Student: What is the target, and where does the antibody sit on it?

Tutor: It is 28280_t:CDS:1, a protein from the fungal family Gigasporaceae, possibly just one domain of it. The site is mostly helical, with a short loop, and mixes charged and hydrophobic side chains. The structures and binding effects here, however plausible, are all computed rather than measured.

Student: The target sequence is MPKLLKQKCHLKKLESQKNKVQKIFKIITEFDHESLSKIHKILTDITNDTREEEMFQSIHEMPEPEKAKALLLFNSMRNPKGKHTNKIISPYLQKKALDFIKDPKNQIKKLKAENIELKSANRRLIRR

The starting antibody Fv is VH: QVQLQESGPGLVKPSETLSLTCTVSGYSIGKFYKWNWIRQPFGKGLEWMGYISSLGRTNFNPSLKNRVTISRDTSKNQFSLKLSSVTAADTAVYYCARLEFLIEGDYWGQGTTVTVSS VL: DIQMTQSPSSLSASVGDRVTITCRASQDISYYLNWYQQKPGKAPKLLIYYASTLQSGVPSRFSGSGSGTDYTFTISSLQPEDIATYFCQQSYRTPYTFGGGTKLEIK

Here is the predicted structure of the unmutated complex.
Amino acid sequence: MPKLLKQKCHLKKLESQKNKVQKIFKIITEFDHESLSKIHKILTDITNDTREEEMFQSIHEMPEPEKAKALLLFNSMRNPKGKHTNKIISPYLQKKALDFIKDPKNQIKKLKAENIELKSANRRLIRR
Amino acid sequence: QVQLQESGPGLVKPSETLSLTCTVSGYSIGKFYKWNWIRQPFGKGLEWMGYISSLGRTNFNPSLKNRVTISRDTSKNQFSLKLSSVTAADTAVYYCARLEFLIEGDYWGQGTTVTVSS
Amino acid sequence: DIQMTQSPSSLSASVGDRVTITCRASQDISYYLNWYQQKPGKAPKLLIYYASTLQSGVPSRFSGSGSGTDYTFTISSLQPEDIATYFCQQSYRTPYTFGGGTKLEIK
């Protein structure tokens, strides 16, 4: 595989990951604060030993329309079945969600800076 | 630097649909926040009507009994309110706003008066 | 729905006075309580959020406190420009709800 195509493929994967983080942040902003407190607790309590049914049981106890938002969030963070991991959600996305809840202004700033760097790296790749 | 501005007809006849648009500058409505409509009858308290989110999803005050629709046009950076079957009780100042989220401030439009009268 | 009961509904005070306004929520709102100032013909202006955090650019004579269901807004030394109606608002759970307001006048 040509070196240029391999580098383009890698940048596409980074862009996809950035877009997933941005989507997760957008979903988090839809919660009222009552429901966000419950989401924060669920995210904090998830460990390597947490089973999928335990997580979704906590979400199903939430009233609508907040339950639908929670299902969307956690499904977006989910590790695919068949991955070589015991974790039900991505540790990377879990950390991003927790950091955003703690300091959304800073995390939006970081995401914007990462997007600028990705665009610059893509432009540099075309030159090389 | 974020600015919101309401626009639309100031007079609406009973039983018709009230329609307002909020134009946002300085921030994309598709980014991260919820975009709200709030109203205030003259000399009275404020009532939250609902929002549209950055993902285009809506949440409405149940007190409005499904008369409310909120929509957006991200290419114009605008979001809009429709209130159906209006009566004199719907006469109010209507505000669009980005309300605070997680220890952040908010931004309001200047408000527009809508009168429901024959 | 969470009802917000604000008192008093009106208040008259002299320049330099300490002014106190209270809000009671029908249930615990965990500090998600905002205070707004509204002058005639203007949109509400956020002064305080998360019960006690002062919005940028708001004079330090304004303060908020409270927890659970009971919240208090204070102006430590009333100024002539503080003539307005003040509202509390809970941001804890939708539908978001506002107190009935306190109309503040200067003697």

Numbering sequentially along each chain, does heavy-chain K31L gain or lose affinity?

Tutor: It is predicted to gain affinity, so the mutation is carried forward. In CDR-H1, the lysine only grazes target K26, whereas the leucine makes a backbone hydrogen bond to it. Heavy-chain Y33 and L55 also settle against target T29 and E30, respectively. Removing a positive charge beside a target lysine plausibly helps.

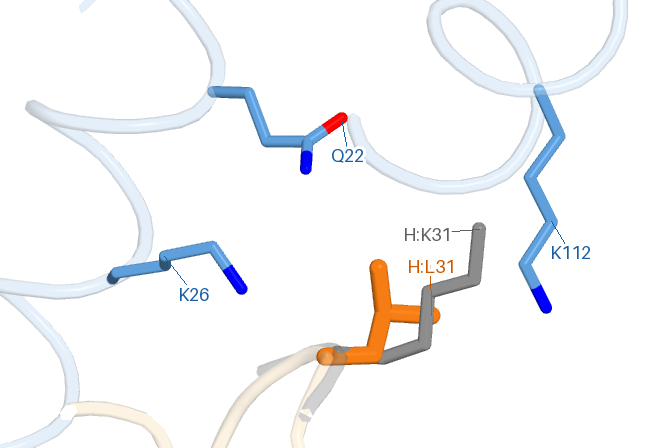
Heavy-chain K31L by target Q22, K26 and K112, with the old side chain gray, the new one orange and target residues blue. The close-ups each come from a single predicted structure, whose polar contacts are dashed; some don't hold up in repeat predictions, and the text doesn't count them.

Student: How would you rate heavy-chain N59R?

Tutor: Most likely neutral for predicted binding, so it is not kept. This CDR-H2 asparagine hardly reaches target P65. Arginine rests against it and forms a salt bridge with target E66, but an exposed ion pair may barely repay the cost of displacing water.

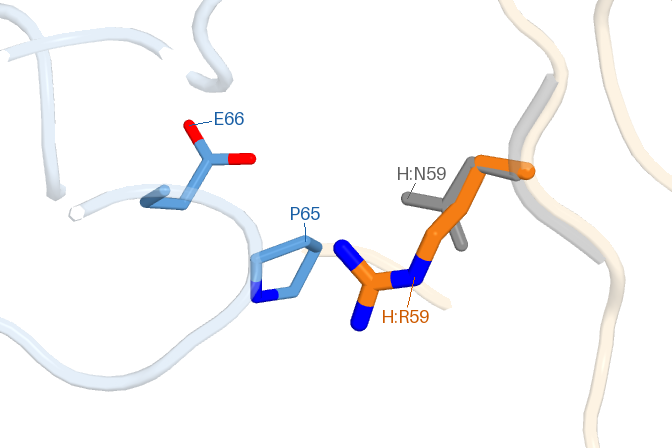
Heavy-chain N59R with target P65 and E66.

Student: Would heavy-chain Y51R tighten or loosen the grip?

Tutor: Loosen it, in the model. The CDR-H2 tyrosine hydrogen bonds to target K69 and to the backbone of target E30. Arginine retains the backbone bond but brings a positive charge close to K69, a likely source of repulsion. Heavy-chain Y33 also loses its hold on target T29.

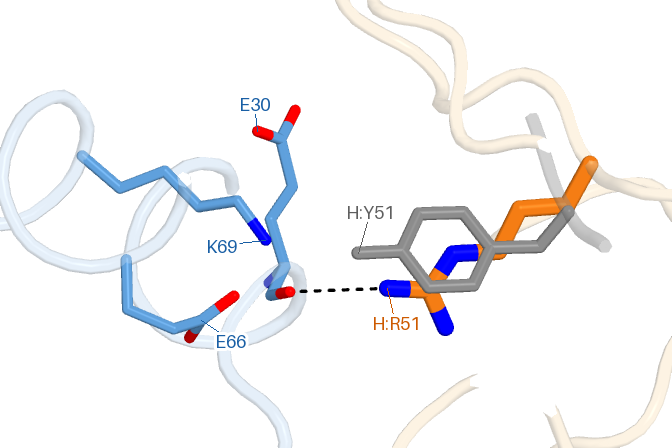
Heavy-chain Y51R with target E30, E66 and K69.

Student: Will the target be bound less tightly after heavy-chain G30R and Y33D with light-chain Y92L?

Tutor: Yes, less tightly, the prediction says. Heavy-chain R30 keeps the backbone bond to target K26, and light-chain L92 in CDR-L3 keeps its backbone bonds and packing with target H33 and E34. In CDR-H1, however, Y33 lies against target T29 and I108, while aspartate only skims T29. Losing that ring is a reasonable suspect, though this round cannot separate the mutations.

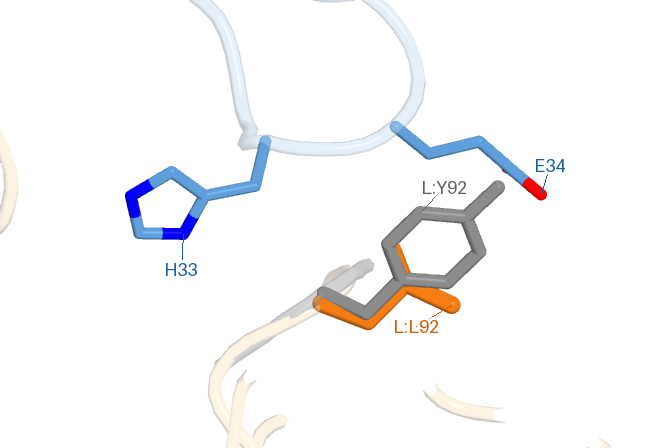
Light-chain Y92L with target H33 and E34.

Student: What happens to affinity with heavy-chain F101Y plus light-chain Y92T and R93Y?

Tutor: Predicted affinity falls sharply. In the best design so far, heavy-chain F101 in CDR-H3 nestles against target I28, T29, L36 and P104. Light-chain Y92 holds target H33 and E34, and light-chain R93 forms a salt bridge with E34. The variant cannot be placed reliably on the target, so there are no new contacts to interpret or to pin on one mutation.

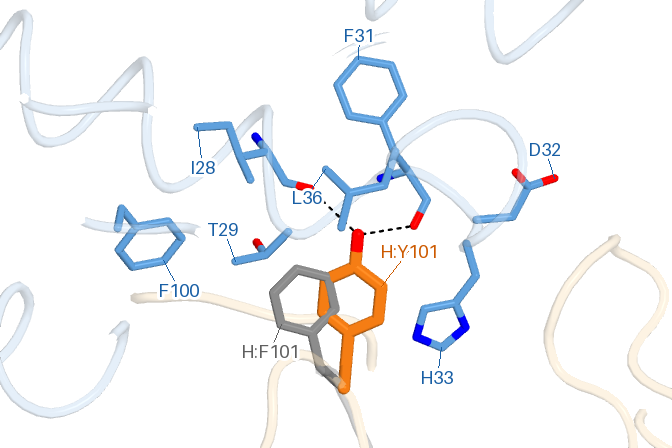
Heavy-chain F101Y with target I28, T29, F31, D32, H33, L36 and F100.

Student: How does heavy-chain R57H rate?

Tutor: Probably neutral for computed binding, and it is not adopted. The CDR-H2 arginine forms a salt bridge with target E30, while histidine hydrogen bonds to E30 and leans against it. That suggests a polar partner serves here without needing a full positive charge.

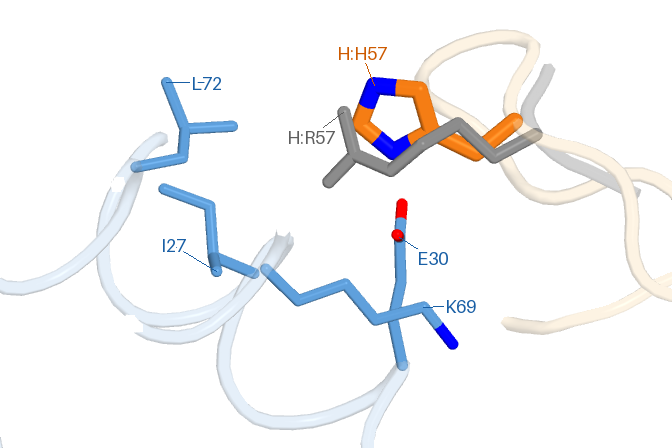
Heavy-chain R57H with target I27, E30, K69 and L72.

Student: Would heavy-chain S54G and L102F with light-chain Y32F tighten or loosen the grip?

Tutor: They are expected to loosen it. Heavy-chain position 54 only brushes target K26 either way, and light-chain position 32 stays against target H33. The larger change is in CDR-H3, where L102 makes a backbone bond to H33 and fits among target H33, L36, I101 and P104. Phenylalanine retains only the packing on H33. The rigid ring may fit poorly, although it is not tested alone.

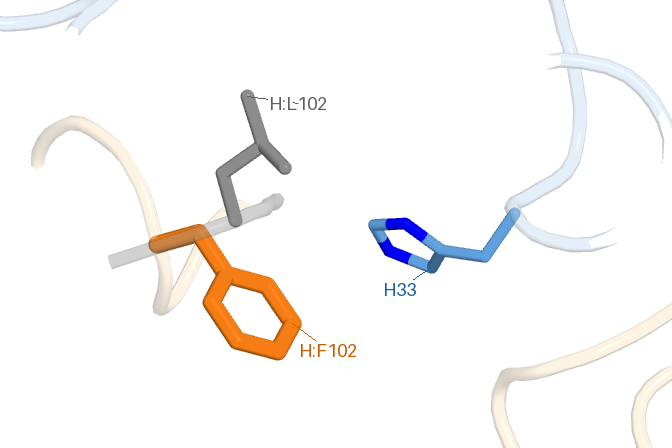
Heavy-chain L102F with target H33, the old binder laid onto the new pose.

Student: Will the target be bound less tightly after heavy-chain F101Y alone?

Tutor: Yes, the modelled binding is weaker, though it suffers less than with the two light-chain mutations included. Phenylalanine's contacts with target I28, T29, L36 and P104 give way to a faint touch on target H33. Perhaps the added hydroxyl cannot fit this largely hydrophobic spot and forces the ring out.

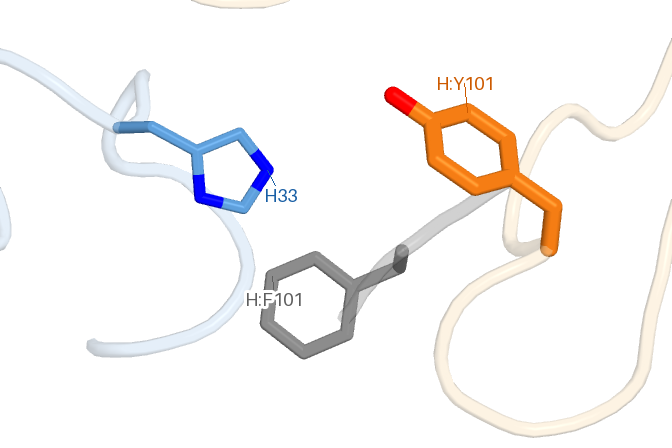
Heavy-chain F101Y with target H33, the old binder laid onto the new pose.

Student: Does heavy-chain E104V gain or lose affinity?

Tutor: It loses a great deal of predicted affinity. This CDR-H3 glutamate lies against target K105 and hydrogen bonds to its backbone, whereas valine makes no lasting contact. CDR-H1 also loses contacts with target Q22, K26 and T29. A long, acidic side chain probably suits this lysine-rich stretch and helps seat the neighboring loop.

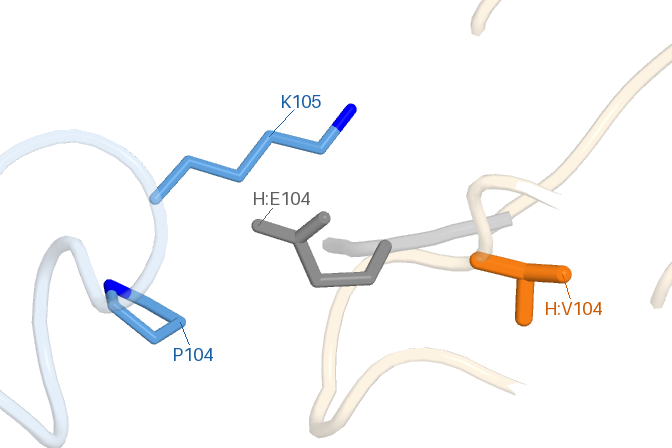
Heavy-chain E104V with target P104 and K105.

Student: How would you rate heavy-chain Y33W with light-chain Y92W and Y96E?

Tutor: Beneficial, by prediction, and all three mutations enter the best design so far. Heavy-chain W33 covers target T29 and I108 as tyrosine does, though without the backbone bond to T29. Light-chain W92 preserves the backbone bonds and packing with target H33 and E34. Light-chain position 96, in CDR-L3, goes from grazing target D32 to no persistent contact, and heavy-chain F101 and L102 shed some packing. The contacts do not explain the gain. Larger rings may bury more surface, but no single mutation can take the credit.

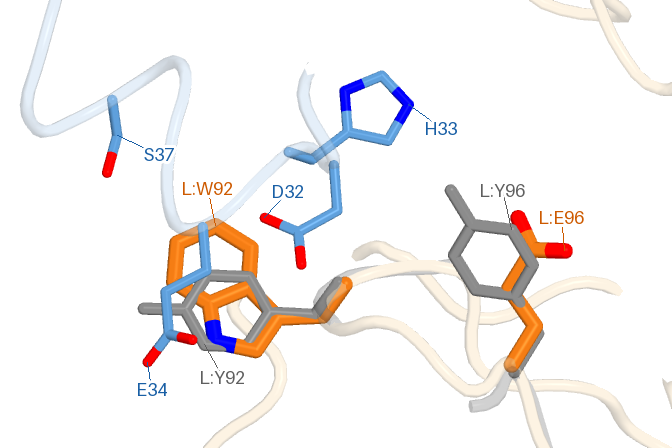
Light-chain Y92W and Y96E with target D32, H33, E34 and S37.

Student: Would heavy-chain L31S tighten or loosen the grip?

Tutor: Likely neither, according to the model, so leucine stays. Serine gives up the backbone bond to target K26 and only lightly meets target K26 and K112. Since both uncharged residues fare similarly, the earlier gain here probably owes more to removing lysine than to adding leucine.

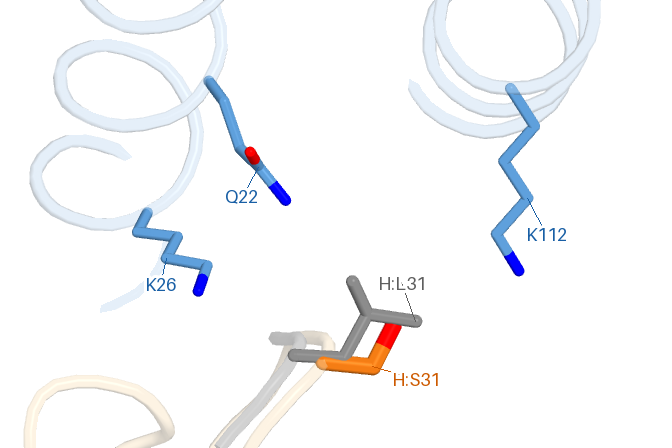
Heavy-chain L31S with target Q22, K26 and K112.

Student: Will the target be bound less tightly after heavy-chain S53E?

Tutor: Yes, it is predicted to be bound far less tightly. The CDR-H2 serine sits against target E30 and hydrogen bonds to it. Glutamate replaces that bond with a close approach between negative charges. It does form a salt bridge with target K69, but this apparently cannot offset the repulsion. Light-chain T94 also loses its backbone bond to target D32.

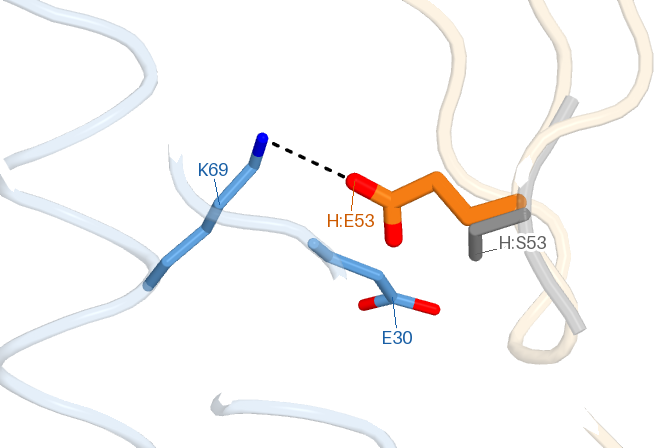
Heavy-chain S53E with target E30 and K69.

Student: What does heavy-chain L55Q do to affinity?

Tutor: It lowers the computed affinity. Leucine in CDR-H2 lies across target K26 and I27, while glutamine touches only K26. A polar amide is presumably a poorer cover for isoleucine and the hydrocarbon stem of lysine.

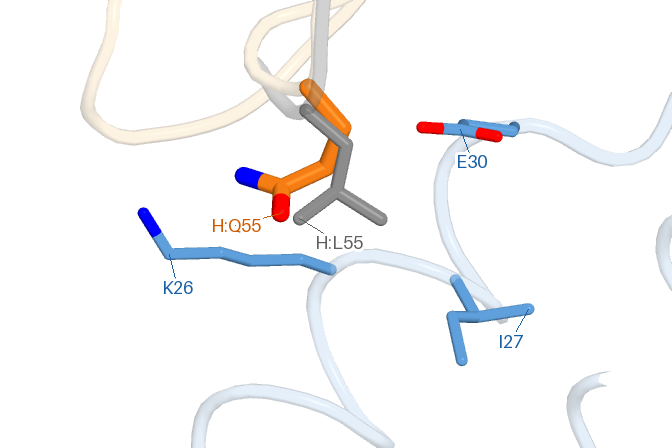
Heavy-chain L55Q with target K26, I27 and E30.

Student: How does heavy-chain I103G rate?

Tutor: Most likely beneficial for predicted binding, and it is carried forward. The CDR-H3 isoleucine presses on target P104 and K105, while glycine makes no stable contact. Other residues gain, though: heavy-chain W33 reaches target P104, heavy-chain L102 regains target I101, and heavy-chain K34 bonds to the backbone of target T29. Removing a branched side chain may give the loop the room and flexibility to settle closer.

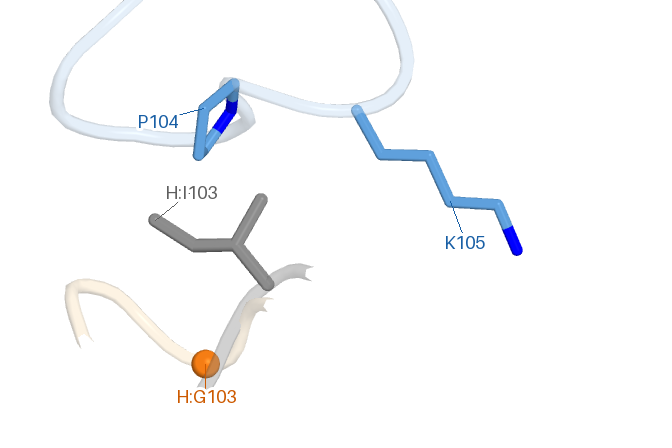
Heavy-chain I103G with target P104 and K105.

Student: Would heavy-chain F101S tighten or loosen the grip?

Tutor: Neither, as modelled, so phenylalanine remains. The ring now contacts target T29, F31, D32, H33 and L36, while serine scarcely meets H33, and the new K34 and L102 contacts disappear. The contacts do not account for so little change. Tyrosine's penalty may reflect a poor fit more than a need for phenylalanine, though that comparison involves an earlier design.

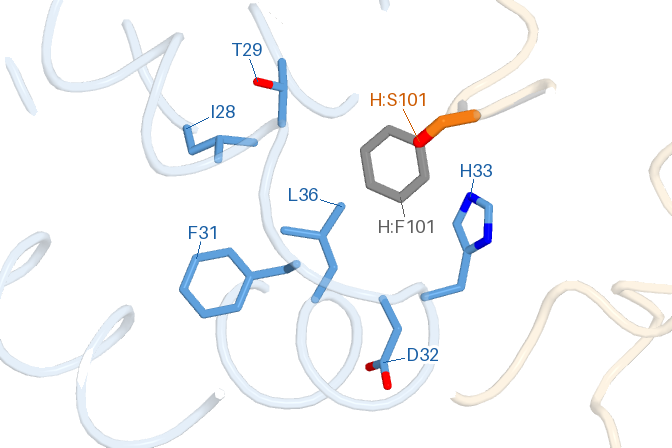
Heavy-chain F101S with target I28, T29, F31, D32, H33 and L36.

Student: Which design is best overall?

Tutor: The one carrying heavy-chain K31L, Y33W and I103G with light-chain Y92W and Y96E. It is predicted to bind far better than the start, with a confidently modelled interface.

Its sequence is VH: QVQLQESGPGLVKPSETLSLTCTVSGYSIGLFWKWNWIRQPFGKGLEWMGYISSLGRTNFNPSLKNRVTISRDTSKNQFSLKLSSVTAADTAVYYCARLEFLGEGDYWGQGTTVTVSS VL: DIQMTQSPSSLSASVGDRVTITCRASQDISYYLNWYQQKPGKAPKLLIYYASTLQSGVPSRFSGSGSGTDYTFTISSLQPEDIATYFCQQSWRTPETFGGGTKLEIK

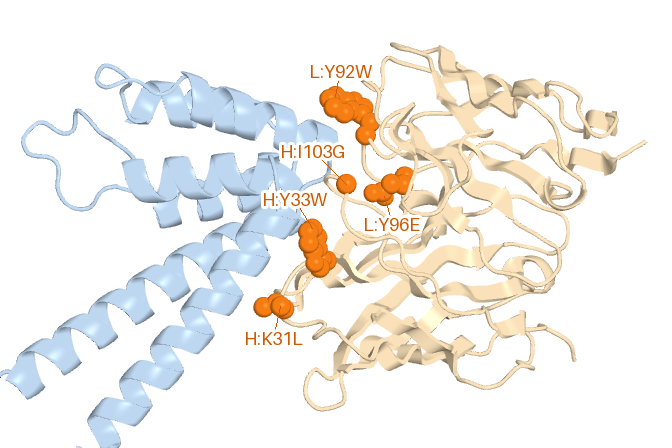
The whole final complex, with the target pale blue, the binder pale orange and side chains that differ from the start as orange spheres.

Student: So what does this target want from a binder?

Tutor: Around target E30, the predictions favor small, polar heavy-chain S53, tyrosine at heavy-chain 51 and a hydrogen-bond donor at heavy-chain 57. They favor hydrophobic heavy-chain L55 over target K26 and I27, and an uncharged residue at heavy-chain 31.

The best design sets the aromatic rings of heavy-chain F32 and W33 against the target surface around F25, T29 and I108. Light-chain W92 holds target H33 and E34 through backbone bonds and packing, with light-chain R93 pairing with E34. The evidence for both tryptophans comes only from a combined change.

In CDR-H3, the predictions favor glutamate at 104 beside target K105, glycine at 103 and, less certainly, leucine at 102, while 101 accepts phenylalanine or serine. They argue against like charges next to target E30 or K69, and against tyrosine at heavy-chain 101, glutamine at heavy-chain 55 or valine at heavy-chain 104. An extra salt bridge is not enough by itself to improve predicted binding.